# Changing a minibinder against a Caloramator HNH endonuclease

Our target was an HNH endonuclease from Caloramator, possibly just one domain of it.

Target sequence: MFIDPKFKIALKCKECGKFKVFDIDLFKEKLGSFHCDCKNNILNYGIKGANIILEADCVFCNKKHRLKFKVRDIIEKPLKIINCPFTDFEIIFAGKNNSVDDIISKYESDMIELLKLLGFDIQVNLRRF

Starting minibinder: NQQEKNKLFYEDVRRLLAEAEKAKTREELIALMKDAIQKWIEEGKLKYIKGHSIFSKMKKLLN

Predicted structure:
Amino acid sequence: MFIDPKFKIALKCKECGKFKVFDIDLFKEKLGSFHCDCKNNILNYGIKGANIILEADCVFCNKKHRLKFKVRDIIEKPLKIINCPFTDFEIIFAGKNNSVDDIISKYESDMIELLKLLGFDIQVNLRRF
Amino acid sequence: NQQEKNKLFYEDVRRLLAEAEKAKTREELIALMKDAIQKWIEEGKLKYIKGHSIFSKMKKLLN
């Protein structure tokens, strides 16, 4: 069995509202801190035994969440979606290859399609983001 | 404070989904969605759910 320790993780910065995607290689770094372009620290991770601990800034409840998962559950699945424990909204996407990028693109495409269907001007309204 | 404003916003999103599931006609559903989205755009809140499954769920309800 071949174990690939590399995956991507994505979450939104509460300051700029954009998804930030980070690459993680657990054989390279057992601890990490990730910052938005606006310098806010939005994600920290660490390995303890067979578990990964995530500290993530939540755009929905504006709190830092300390979340614990088995490393196997992250690296052996194509995509894992993690919800805010208070609001149940999706806040973190973790996955292999392009799975994280693909799900974000799908959700953004669905937003654009819905806005068009409902008669909103996409160019004007997207500038407000 | 911002934490309270965020809680109020996500409560509004959940309320919209609940009302949309109760809608009896497509016209009623469209009106509910347009009103909520217009409000969020005017209040600058759409960015918090951009790229979120809420729009996929809404699109599914219309189809």

Every structure and binding effect here came from computation, and none from measurement.

## N6Y and K50E

We began with binder Asn6, in helix 1, hydrogen-bonded to the target's Val59 backbone, and loop residue Lys50, which touched target Lys12, Met111 and Phe129. With N6Y and K50E, predicted affinity held steady.

Tyr6 traded the hydrogen bond for packing on target Phe60, Cys61 and Asn62. Glu50 kept its backbone bond to Lys12, which may explain why reversing the charge was tolerated. The starting sequence remained the working design.

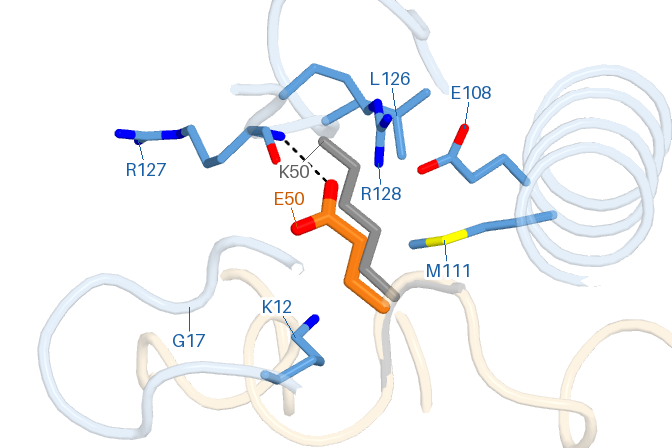
K50E near target Lys12 and Met111, with the old side chain gray, the new one orange and target residues blue. Each close-up shows one of several predicted models, with close polar atoms joined by dashes; the description keeps to bonds found in a majority of the models.

## N6L and K50I

The same two positions next received branched, nonpolar side chains. The call for this pair: predicted binding was down.

Leu6 touched target Phe60, while Ile50 left Met111 and Phe129 for Lys12, Phe19, Val59 and Phe60. Losing both original hydrogen bonds may have hurt, though we could not separate the changes.

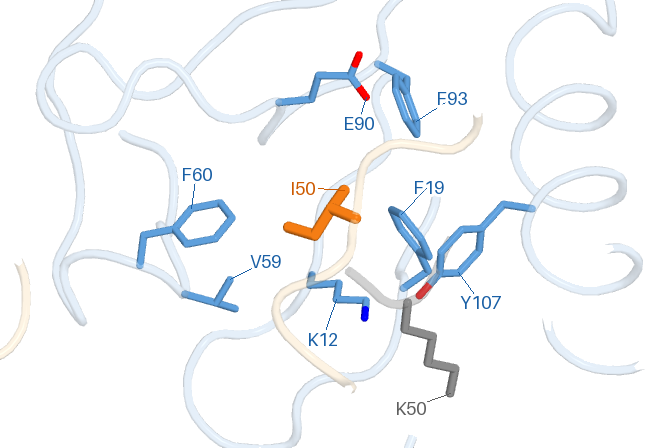
K50I near target Lys12, Phe19 and Phe60, with the old binder laid onto the new pose.

## S56R

Binder Ser56, in helix 4, hydrogen-bonded to target Asp110. The S56R mutant's predicted binding paralleled the working design's.

You might expect a salt bridge, but arginine merely packed against Asp110. The serine's bond seemed dispensable, though the change was not kept.

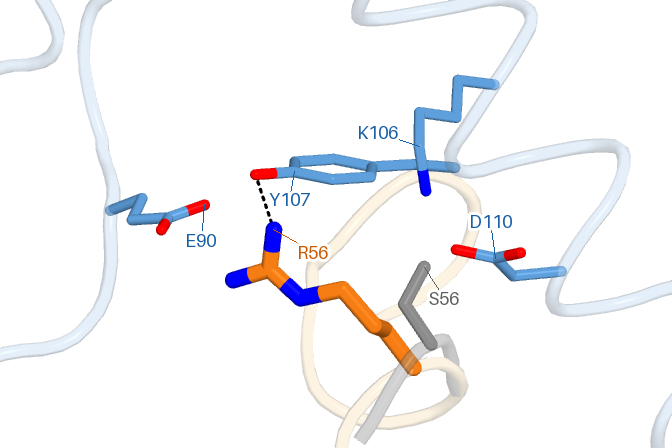
S56R beside target Lys106 and Asp110.

## Y10L and K34N

In the binder, Tyr10 of helix 1 rested on target Thr87 and Phe89, and Lys34 of helix 2 on Leu118 and Phe120. With Y10L and K34N, predicted affinity fell sharply.

No reliable binding arrangement emerged. Shortening both side chains may have stripped packing from separate patches.

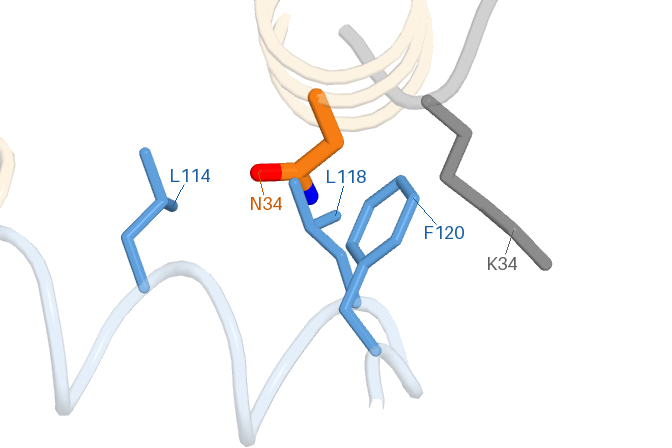
K34N laid onto the earlier pose, near target Leu118 and Phe120.

## K34S and K59L

Here binder Lys34 changed along with Lys59, which formed salt bridges from helix 4 to target Asp110 and Glu113. The computed verdict: binding was down.

The binder sat differently, with Ser34 hydrogen-bonded to target Lys12 and Leu59 only grazing Leu117. Lost packing or lost charge pairing could have been responsible.

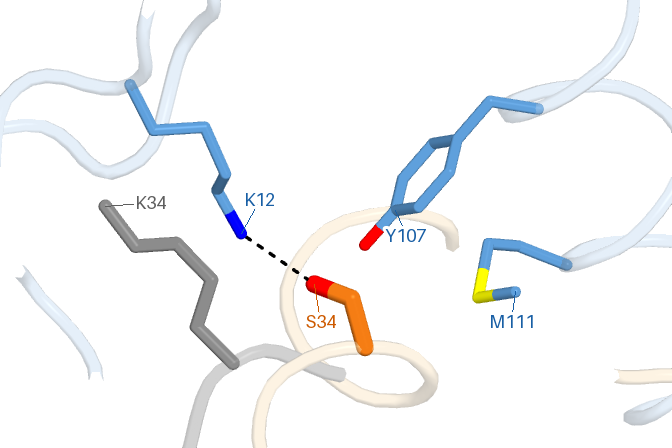
K34S near target Lys12, with the old binder laid onto the new pose.

## Y48F

Binder Tyr48, in helix 3, lay against target Val59. Without its hydroxyl, the mutant matched the working design in predicted binding.

Phe48 kept that contact, suggesting the ring was sufficient. Tyrosine stayed.

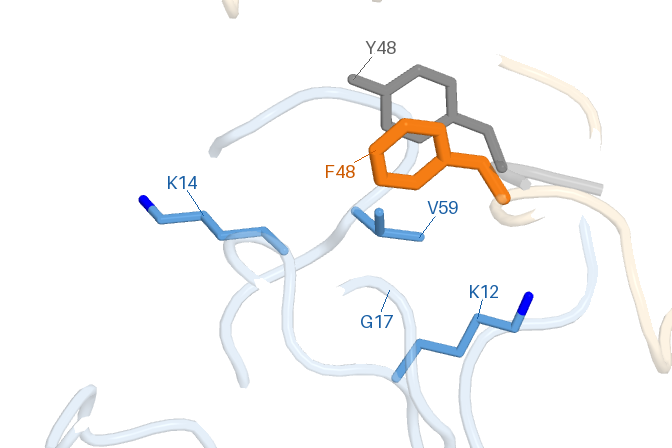
Y48F beside target Val59.

## K34V

Now binder Lys34, from the Leu118 and Phe120 patch, changed alone. With valine there, predicted affinity fell.

The binder shifted again, bringing Val34 against target Tyr107 and Met111. Remember that lysine has a long hydrocarbon stem. Valine, serine and asparagine all lack its reach, which could explain why each of those mutants suffered.

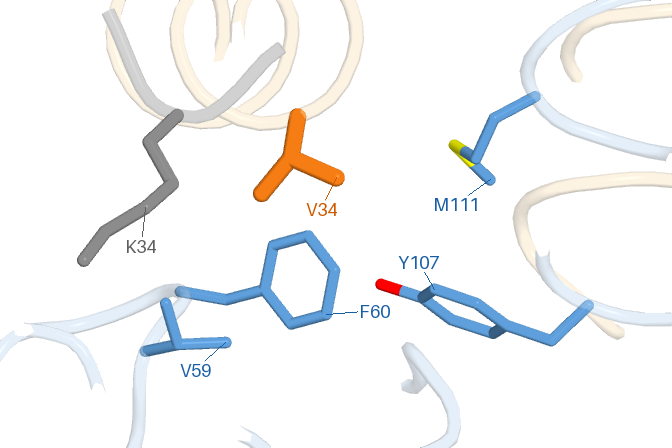
K34V near target Tyr107 and Met111, with the old binder laid onto the new pose.

## H52Q

The binder's loop residue His52 touched target Phe60, Phe89 and Glu90, hydrogen-bonding to Glu90's backbone and side chain. The call for H52Q: predicted binding was up.

Gln52 kept the backbone bond and the packing on Phe89 and Glu90, while binder Ser53 gained a backbone bond to Glu90. The flexible amide perhaps let the loop settle better. This became the working design.

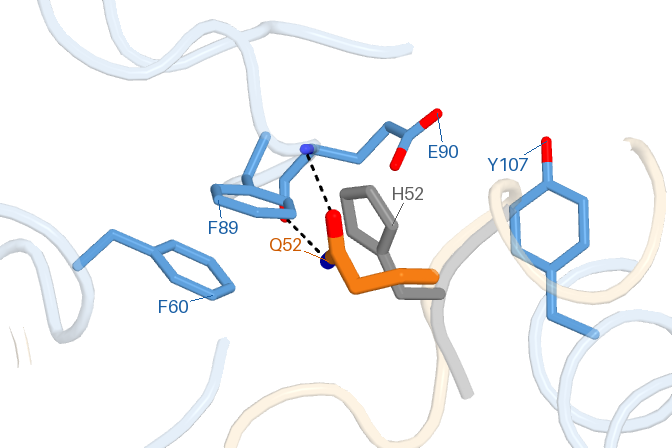
H52Q beside target Phe89 and Glu90.

## I49L

Binder Ile49, in helix 3, packed against target Phe89. The I49L mutant outperformed the working design in predicted binding.

Leu49 had no consistent target contact, so the contacts did not explain the gain. Leucine generally suits helices better, which may have helped. We carried it forward.

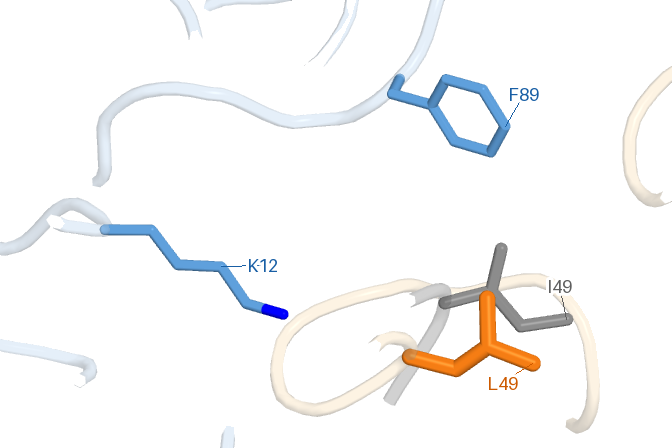
I49L near target Lys12 and Phe89.

## L49Q and S56L

These changes replaced binder Leu49, which had no lasting target partner, and Ser56, bonded to target Asp110. Predicted affinity dropped steeply.

The complex could not be modelled with confidence. Position 49 may have needed hydrophobic bulk, or leucine may have been unwelcome beside the aspartate.

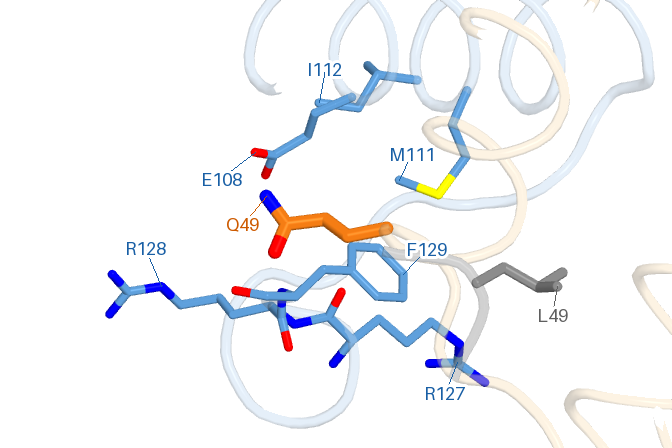
L49Q laid onto the earlier pose, near target Met111 and Phe129.

## Q52H

Binder Gln52, against target Phe89 and Glu90, went back to histidine, this time alongside Leu49. The computed verdict: binding was far down.

His52 touched Phe89 but lost its hold on Glu90. Histidine had managed that bond in the starting design, so Leu49's benefit apparently depended on Gln52. Glutamine stayed.

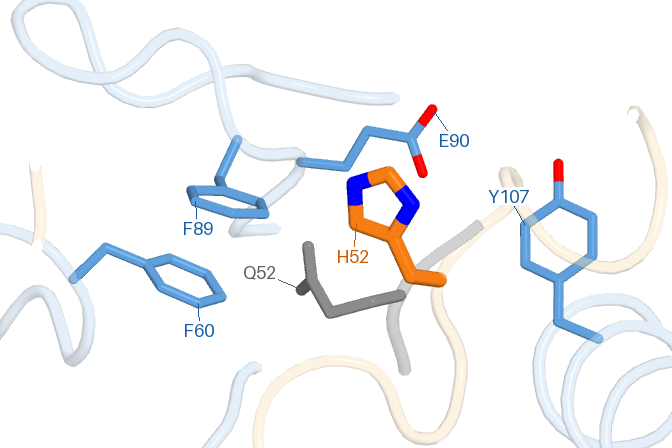
Q52H beside target Phe89 and Glu90.

## L49A and F55M

Binder Leu49, still without a regular partner, changed together with Phe55, which packed from helix 4 on target Met111 and Leu114. The mutant's predicted binding fell far short of the working design's.

No trustworthy pose appeared. Losing either the leucine's bulk or the rigid ring could have loosened the packing.

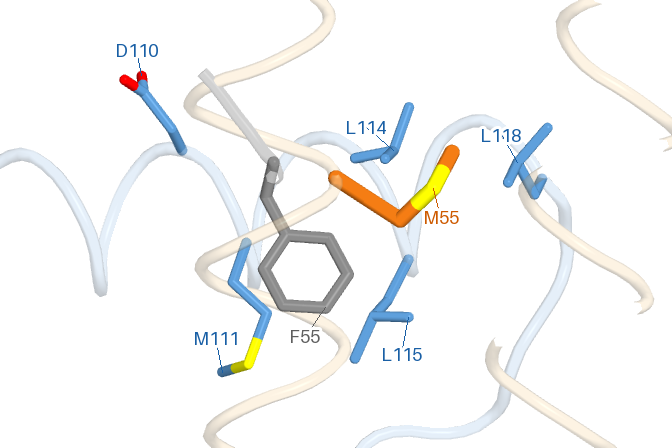
F55M laid onto the earlier pose, near target Met111 and Leu114.

## M33K

Binder Met33, in helix 2, rested on target Leu118. Through this single change, predicted affinity fell heavily.

The binder's placement became uncertain. A charge probably fitted poorly in this hydrophobic spot, even though lysine served well next door at position 34.

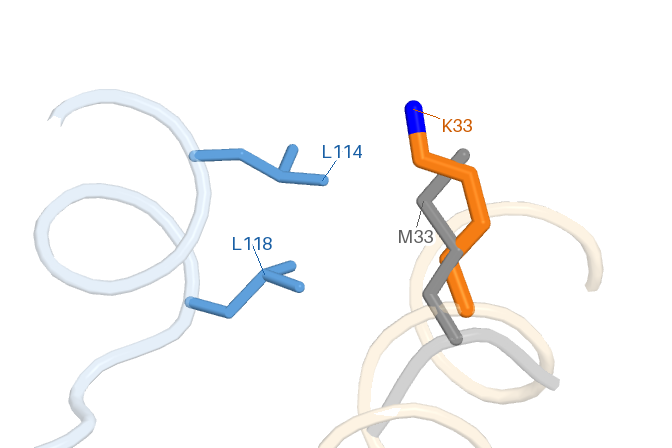
M33K laid onto the earlier pose, near target Leu114 and Leu118.

## G51R and S56R

The binder's loop residue Gly51 only brushed target Phe19, Glu90, Phe93 and Tyr107, while Ser56 bonded to Asp110. The call for two arginines: predicted binding was down.

Arg51 formed a salt bridge with target Glu108, but Arg56 sat near the like-charged Lys106, and binder Met33 lost Leu118. Since S56R alone had been neutral in the starting design, we might suspect the loss of glycine's flexibility, without being sure.

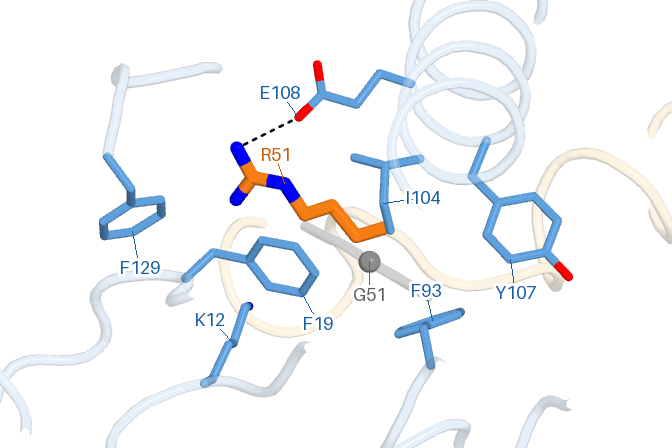
G51R near target Phe19, Ile104 and Glu108.

## K5E and Y10R

Back in the binder's helix 1, Lys5 had no stable target contact and Tyr10 lay on target Phe89. This mutant surpassed the working design in predicted binding.

Arg10 packed along Thr87, Asp88 and Phe89, forming a salt bridge with Asp88 and a hydrogen bond to its backbone. Glu5 still had no steady partner. The arginine offered a plausible explanation, but neither change was tested alone. Both entered the working design.

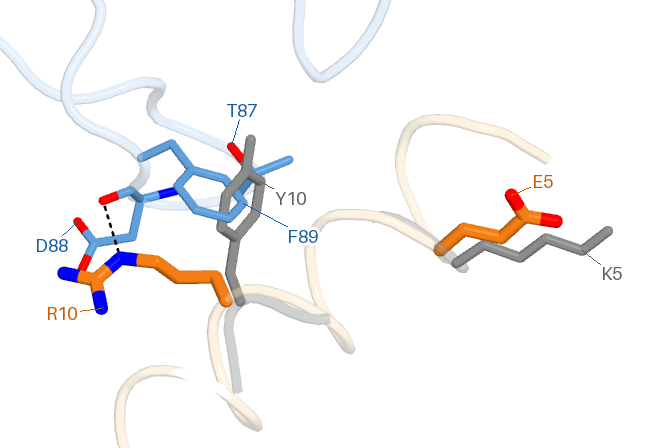
Y10R and K5E with target Thr87, Asp88 and Phe89, the old binder laid onto the new pose.

## K47S and Y48T

Binder Lys47 and Tyr48, in helix 3, now both leaned on target Phe129. With serine and threonine there, predicted affinity plunged.

No dependable complex was found. Small polar side chains may have covered that ring poorly or weakened the helix.

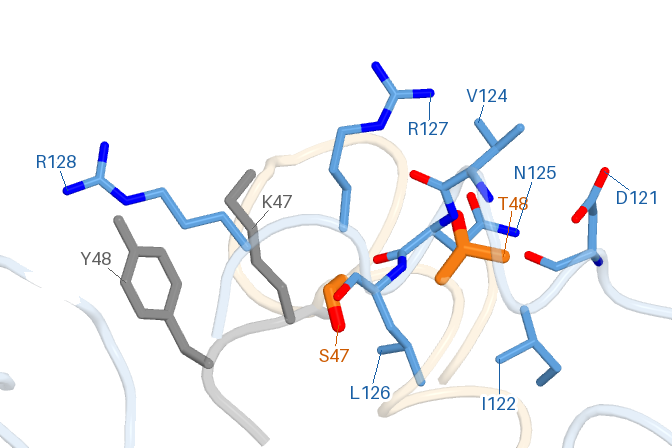
K47S and Y48T laid onto the earlier pose, near target Leu126 and Arg128.

## I37V and K47I

Binder Ile37, in helix 2, touched target Leu115 and Phe120, and Lys47 touched Phe129. The computed verdict: binding was flat.

Val37 kept both partners and Ile47 packed on target Leu126, so lysine's charge seemed unnecessary here. Neither change was kept.

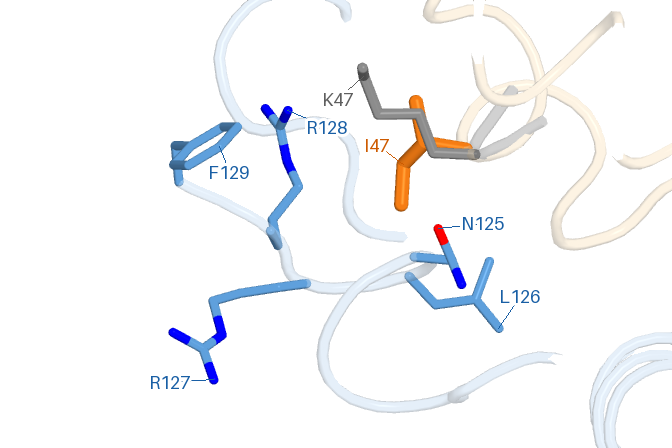
K47I near target Leu126 and Phe129.

## What this target wanted from a binder

The best design carried K5E, Y10R, I49L and H52Q. It had a confidently modelled interface and was predicted to bind far better than the start.

Final sequence: NQQEENKLFREDVRRLLAEAEKAKTREELIALMKDAIQKWIEEGKLKYLKGQSIFSKMKKLLN

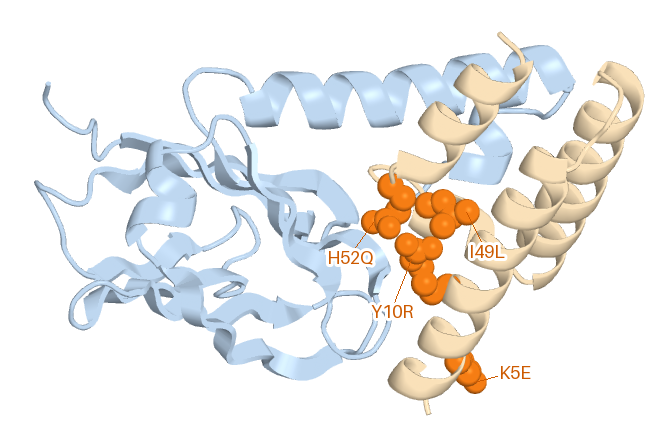
The final complex, with the target pale blue, the binder pale orange and the changed side chains as orange spheres.

The predictions favored hydrophobic cover over target Met111, Leu114, Leu115, Leu118 and Phe120. That came from binder Ile30, Met33, Ile37, Ile41, Leu46, Phe55, Met58 and the long stem of Lys34. Nearby, the sizeable side chains at binder positions 47, 48 and 50 covered target Phe129.

Around the target's acidic residues, they favored polar partners: binder Arg10 and Arg14 for Asp88, Gln52 and Ser53 for Glu90, and Ser56 and Lys59 for Asp110, with Lys59 also reaching Glu113. Leucine at binder position 49, which touched target Phe89 in the final model, was favored only alongside Gln52.

The clearest things to avoid in the binder were lysine at 33, a short side chain at 34, and His52 paired with Leu49. Less certainly, because the changes came in pairs, the predictions argued against shrinking 47 and 48 together, putting alanine or glutamine at 49, or replacing Gly51 or Phe55.